Side-chain changes in a nanobody designed against FbpA

The target is Fur-regulated basic protein FbpA from Cytobacillus horneckiae.

Target sequence: MLNRSEKRLIIHDLLYLKNLKSRLPYGSKEKIDTLNEEISFIENIIQLHNMTQKEIQGYISFLQSNQNREYYYE

Starting nanobody, numbered sequentially: EVKLVESGGGLVQPGGSLRLSCAASGSVSSIYIMGWYRQTPGKQRDLVADIFSSGVARYGDSVKGRFTISRDNTKNTVYLQMNSLKPEDTAVYYCYGRDGGLEEYWGQGTQVTVSS

The two are predicted to dock like this:
């Protein structure tokens, strides 16, 4: 079972990947496909551990509101 | 420029174990995934395992349950513990990384030979 720190790291990965995807230029199909595959895999891990939408949103808000640049951007 | 350096390959009997290491140096702060591919002569490189910064890992079907990938983010190093080795695992193993710009980096490769 995942502990709180592990869940935060997984959500950080998800946000990081989604951010990379959102910044890709037009015509980046291969890169988009790669990121989509990675995002899907991490979303399946989240589903496997039964994280609720409320719990996920809580970790997202924590990561964003604490301004932990090393944790979020590195 | 990111540089990947592998170590730990060699010759081992069937059923044996090896541990591969790969250290990243250079501009390493944005390498979000690291891992290993392997290649036998005349074939394309196949994913062995890779691992995200969080520690979430993916495995190729043929190694699942026998190999374990781990990552030390403070050392920018990835490890592959290979147990229950089979002759079919004989290959050149390449360390691999992808950064936030989606640039891919490859090591020079290390030979793993499983033979009686």
């Amino acid at each position: 079972m995942l502990n709180r720190s592990e869940k935060r790291l997984i959500i950080h990965d998800l946000l990081y990947l989604k951010n990379l995807k959102s910044r890709l230029p037009y015509g980046s199909k291969e890169k988009i496909d790669t990121l989509n595959e990675e995002i899907s895999f991490i979303e399946n891990i989240i589903q496997l551990h039964n994280m609720t939408q409320k719990e996920i949103q809580g970790y997202i808000s924590f990561l964003q509101s604490n301004q932990n640049r090393e944790y979020y951007y590195e | 420029e990111v540089k990947l350096v592998e170590s730990g390959g060699g010759l081992v009997q069937p059923g044996g174990s090896l541990r591969l290491s790969c250290a990243a140096s250079g501009s390493v702060s944005s390498i979000y995934i690291m891992g290993w591919y392997r290649q036998t002569p005349g074939k394309q490189r196949d994913l062995v395992a890779d691992i995200f910064s969080s520690g979430v890992a993916r495995y190729g079907d043929s190694v699942k349950g026998r190999f374990t990938i781990s990552r030390d983010n403070t050392k920018n190093t990835v490890y592959l513990q290979m147990n229950s080795l089979k002759p079919e695992d004989t290959a050149v193993y390449y360390c691999y990384g992808r950064d936030g710009g989606l640039e891919e980096y490859w090591g020079q490769g290390t030979q793993v030979t499983v033979s009686s």

All structures are predicted, and effects on binding are computed from them rather than measured.

The first mutant carries F52L in the binder's CDR2, where F52 rests against target E38 and I42. After F52L, the predicted affinity is far lower than that of the starting design. No reliable binding position emerges, which suggests that leucine, although hydrophobic, cannot replace the broad aromatic ring.

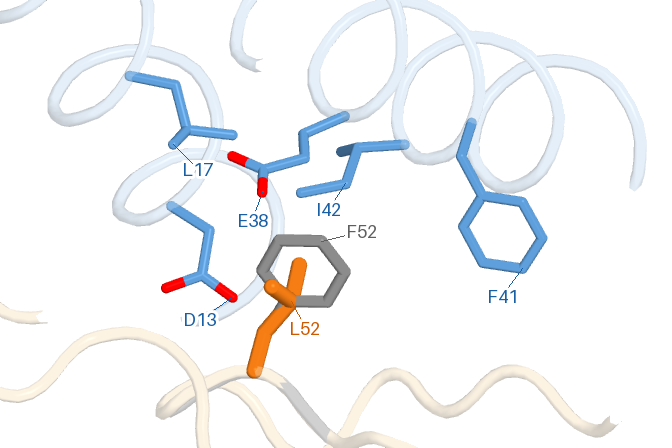
F52L overlaid on the earlier pose near target D13, L17, E38, F41 and I42, with the old side chain gray, the new one orange and target residues blue. Dashes in these pictures mark polar contacts in a single prediction; the text follows the consensus of the predictions, so the two can differ.

The next mutant combines Y32I, F52K and R58H. Binder Y32 contacts target Y16, L17 and L20 and hydrogen-bonds to E38, F52 meets E38 and I42, and R58 lies against F41. The computed call is much worse. The binder cannot be placed with certainty. Losing two aromatic rings is a plausible cause, but the changes cannot be separated.

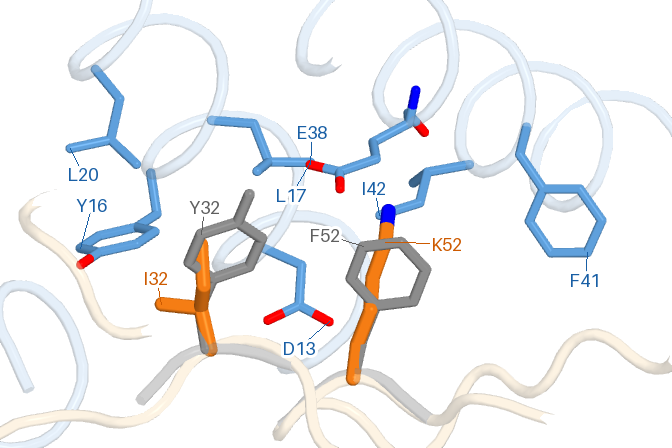
Y32I and F52K overlaid on the earlier pose near target Y16, L17, L20, E38 and I42.

L102I alters a CDR3 leucine that contacts target L24, K31 and L35. For this mutant, predicted binding goes down. The binder shifts, bringing I102 to target L2, E6, I10 and I45, while binder V56 reaches Y16 and R58 hydrogen-bonds to H12. Isoleucine branches closer to the backbone and may fit the original site poorly.

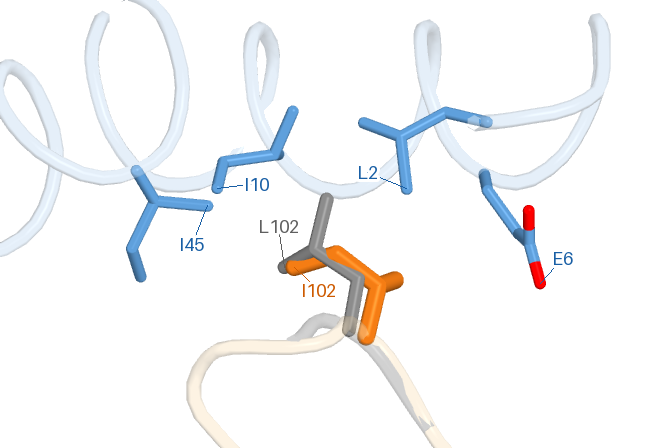
L102I near target L2, E6, I10 and I45, with the old binder overlaid on the new pose.

S30G, S54D and R58N come together. Binder S30 grazes target Y16 and R58 contacts F41, while S54 sits against L9 and I10 and hydrogen-bonds to D13 through both backbone and side chain. With these changes, the binder is predicted to hold the target far less firmly. It finds no dependable pose. Repulsion between the new aspartate and target D13 may contribute.

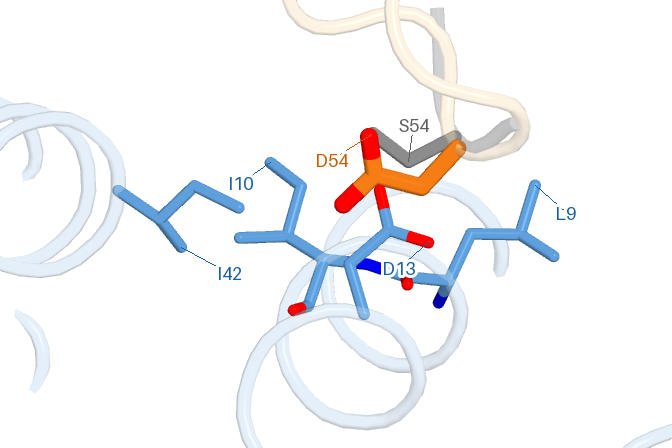
S54D overlaid on the earlier pose near target L9, I10, D13 and I42.

G100S adds a side chain to a CDR3 glycine that lightly touches target Y16 and L20. This mutant's modelled affinity appears lower than that of the best design so far, still the starting sequence. S100 lies elsewhere on the target, against I45 and with a backbone hydrogen bond to H49. Glycine may allow a loop shape or close approach that a side chain hinders.

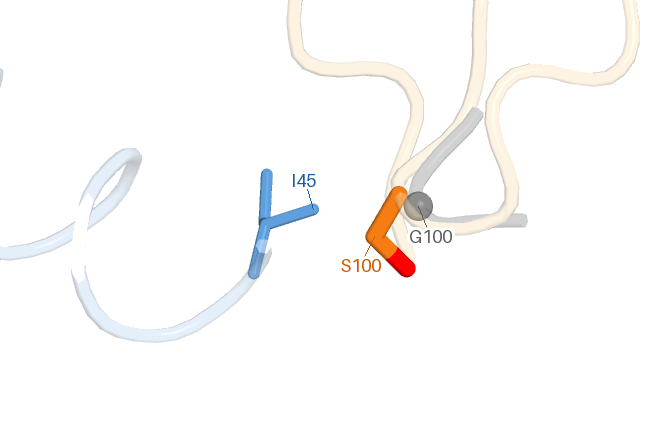
G100S near target I45, with the old binder overlaid on the new pose.

Another mutant joins S53F, G100D and L102M. Binder S53 grazes target D13, G100 skims Y16 and L20, and L102 contacts L24, K31 and L35. It is expected to bind more tightly than the best design so far. In a shifted pose, M102 lies against target K31, T34 and L35, and binder R58 gains a salt bridge to E38. F53 only brushes L9 and D13, as D100 does Y16, L20 and R23. Flexible methionine may suit this helical surface, although no single change can be credited. All three are carried forward.

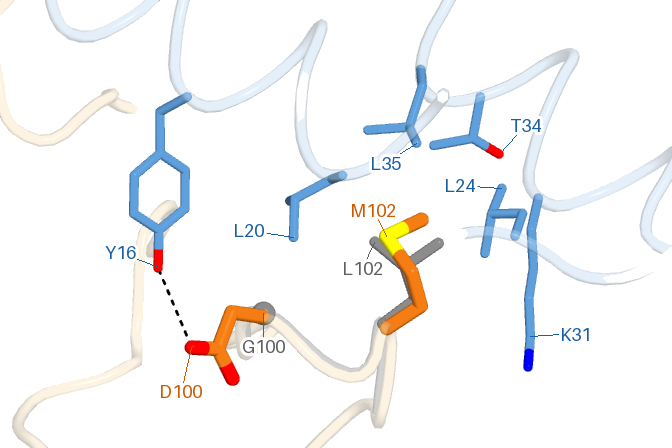
L102M and G100D near target Y16, L20, L24, K31, T34 and L35.

F53I, S54D and M102L are made on this new background. Binder F53 brushes target L9 and D13, S54 hydrogen-bonds to D13, and M102 contacts K31, T34 and L35. After these changes, the predicted affinity is far lower. No well-defined complex results. As with the earlier S54D mutant, an acid facing target D13 is a suspect, though the other changes may matter too.

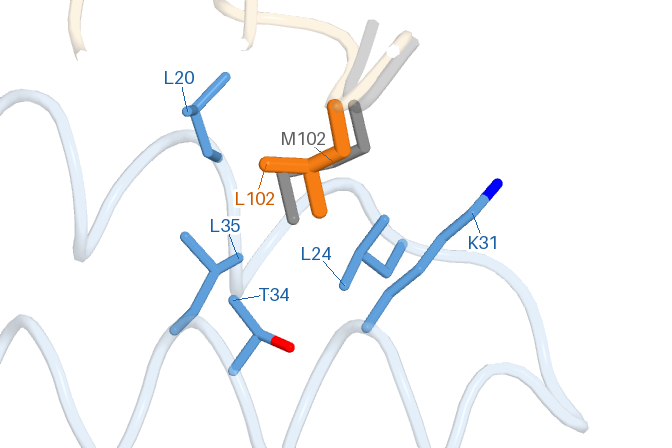
M102L overlaid on the earlier pose near target L20, L24, K31, T34 and L35.

F53R, M102E and E104K each introduce or reverse a charge. Binder F53 is near target L9 and D13, M102 meets K31, T34 and L35, and E104 has no lasting contact. The computed call is worse. The binder docks differently, with R53 grazing target E38, E102 against L2, E6 and I10, and K104 against E74. Replacing hydrophobic side chains with charged ones may disfavor the previous arrangement.

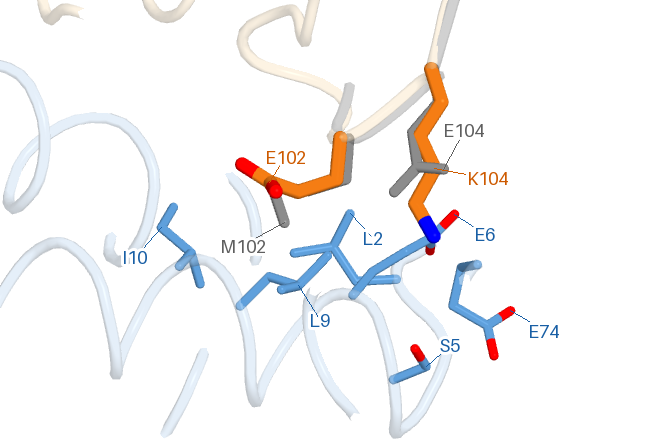
M102E and E104K near target L2, E6, I10 and E74, with the old binder overlaid on the new pose.

V28T changes a CDR1 valine that has no persistent contact with the target. Here predicted binding stays about where it was. T28 likewise stays out of the interface, which probably explains the indifference, and the change is not kept.

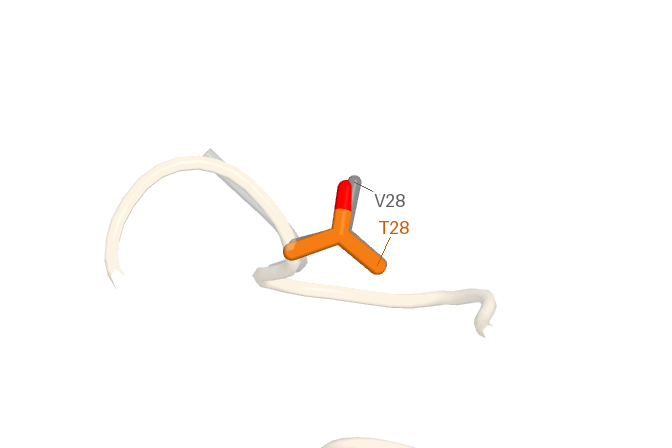
V28T, with no target residue near enough to draw.

I33L, V56A and G101N span all three CDRs. Binder V56 contacts target I10, F41 and I45, whereas I33 only grazes E38 and G101 only grazes K31. With these changes, the binder is predicted to hold the target about as firmly. L33 and N101 keep the same faint contacts, A56 lightly touches target I10, D13, F41, I42 and I45, and binder F52 gains contact with F41. That gain may offset the smaller side chain at 56. None of the changes is retained.

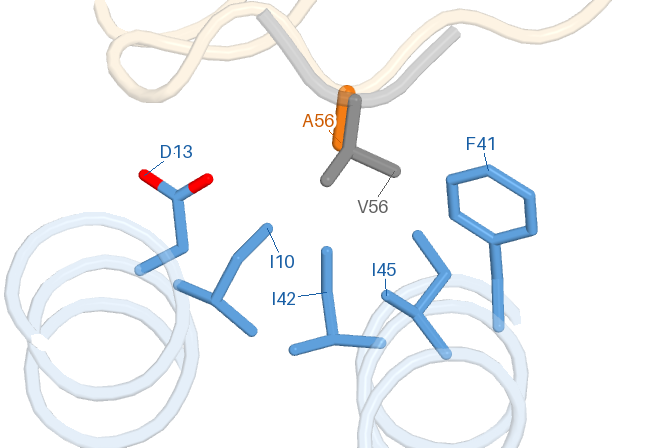
V56A near target I10, D13, F41, I42 and I45.

D100G restores the original glycine where binder D100 skims target Y16, L20 and R23. The mutant's modelled affinity appears higher than that of the best design so far. G100 still just reaches Y16 and L20, so its contacts do not explain the gain. Together with G100S, the result suggests that the loop benefits from glycine's flexibility or small size, and that the earlier improvement came from S53F, L102M or both. D100G is carried forward.

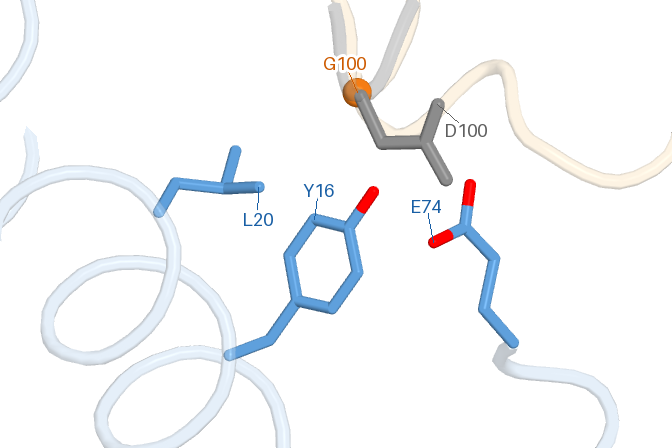
D100G near target Y16, L20 and E74.

S30F, F52M and S54N follow. Binder S30 brushes target Y16 and E74, F52 contacts L17, E38 and I42, and S54 hydrogen-bonds to D13 beside L9 and I10. This mutant is expected to bind far less tightly than the best design so far. Its placement on the target is unresolved. Loss of the ring at 52 or crowding at 54 would each fit the earlier mutants.

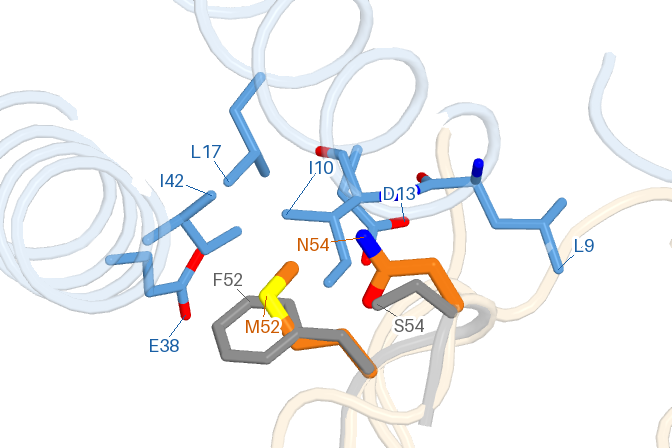
F52M and S54N overlaid on the earlier pose near target L9, I10, D13, L17, E38 and I42.

F53Y adds a hydroxyl to binder F53, which now nestles against target L9 and Y73. After F53Y, the predicted affinity is far lower. The binder adopts another pose, in which the Y53 backbone hydrogen-bonds to target E38. The original site may lack the room or a polar partner for the hydroxyl.

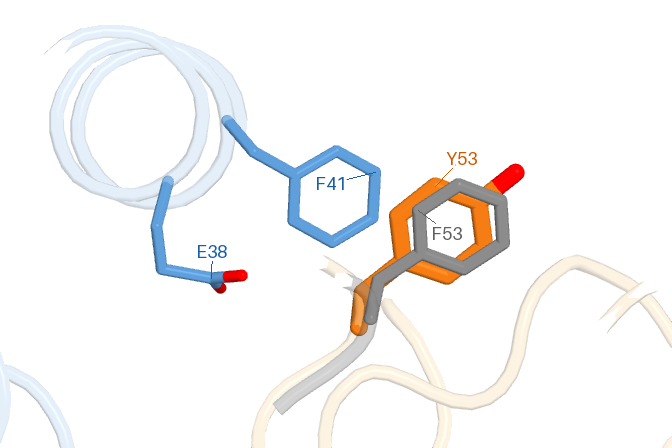
F53Y near target E38 and F41, with the old binder overlaid on the new pose.

The next mutant carries Y32L, F53N and G101L. Binder Y32 contacts target Y16, L17, L20 and Y73 and hydrogen-bonds to E38, F53 meets L9 and Y73, and G101 has no regular partner. The computed call is much worse. The pose shifts, L32 retains only Y16 and L17, N53 merely grazes D13, and L101 makes no lasting contact. The lost aromatic packing and hydrogen bond are likely causes.

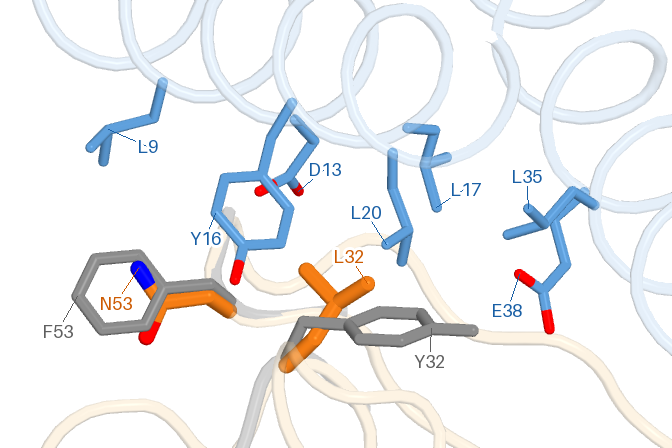
Y32L and F53N near target L9, D13, Y16, L17, L20 and E38.

V56I, A57T and M102E are tried together. Binder V56 contacts target I10, F41 and I45, A57 brushes F41, and M102 lies along K31 and L35. With these changes, the binder is predicted to hold the target far less firmly. I56 adds target I42, T57 still brushes F41, and binder F52 gains D13. However, E102 leaves K31 and L35 for L20, and binder Y32 loses both its packing and its hydrogen bond with E38. These losses seem to outweigh the added contacts.

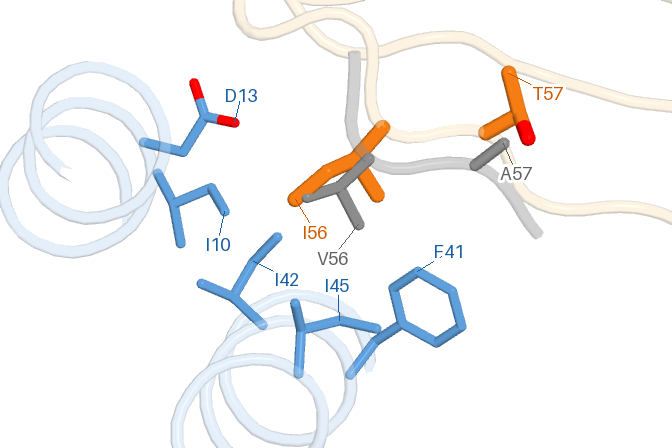
V56I and A57T near target I10, D13, F41, I42 and I45.

A57V enlarges the binder alanine that brushes target F41. This mutant's modelled affinity appears far lower than that of the best design so far. V57 touches F41 just as lightly, and the binder's G100 backbone gains a hydrogen bond to Y16, but binder Y32 loses L20 and E38, including its hydrogen bond. Since the A57T mutant also separates Y32 from E38, a branched residue at 57 may disturb that contact indirectly.

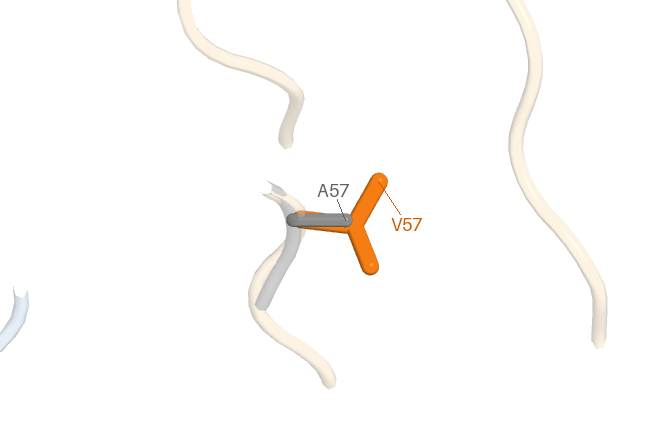
A57V, with no target residue near enough to draw.

The best design overall is the one obtained with D100G. It differs from the start only by S53F and L102M, has a well-defined modelled interface, and is predicted to bind far better than the starting nanobody.

Final sequence: EVKLVESGGGLVQPGGSLRLSCAASGSVSSIYIMGWYRQTPGKQRDLVADIFFSGVARYGDSVKGRFTISRDNTKNTVYLQMNSLKPEDTAVYYCYGRDGGMEEYWGQGTQVTVSS

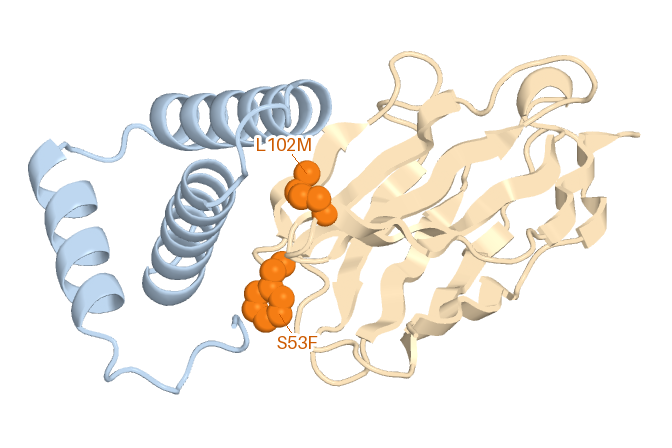
The final complex, with the target pale blue, the binder pale orange, and the S53F and L102M side chains as orange spheres.

The predictions favor a binder that covers the hydrophobic faces of the target's helices while giving D13 and E38 polar partners. Aromatic residues appear central: binder Y32 spans target Y16, L17, L20 and Y73 and hydrogen-bonds to E38, F52 covers L17, E38 and I42, and F53 meets L9 and Y73. The small, neutral S54 hydrogen-bonds to target D13, and R98, never varied, forms a salt bridge with E38. Binder V56 and R58 lie against target F41, with alanine tolerated at 56 in one combination. In CDR3, the predictions favor glycine at 100 and a flexible hydrophobic residue such as methionine at 102, against target K31 and L35.

Single changes argue against leucine at binder position 52, tyrosine at 53, valine at 57, serine or aspartate at 100, and isoleucine at 102. Combined changes suggest, less certainly, also avoiding aliphatic residues at 32, aspartate or asparagine at 54, and glutamate at 102.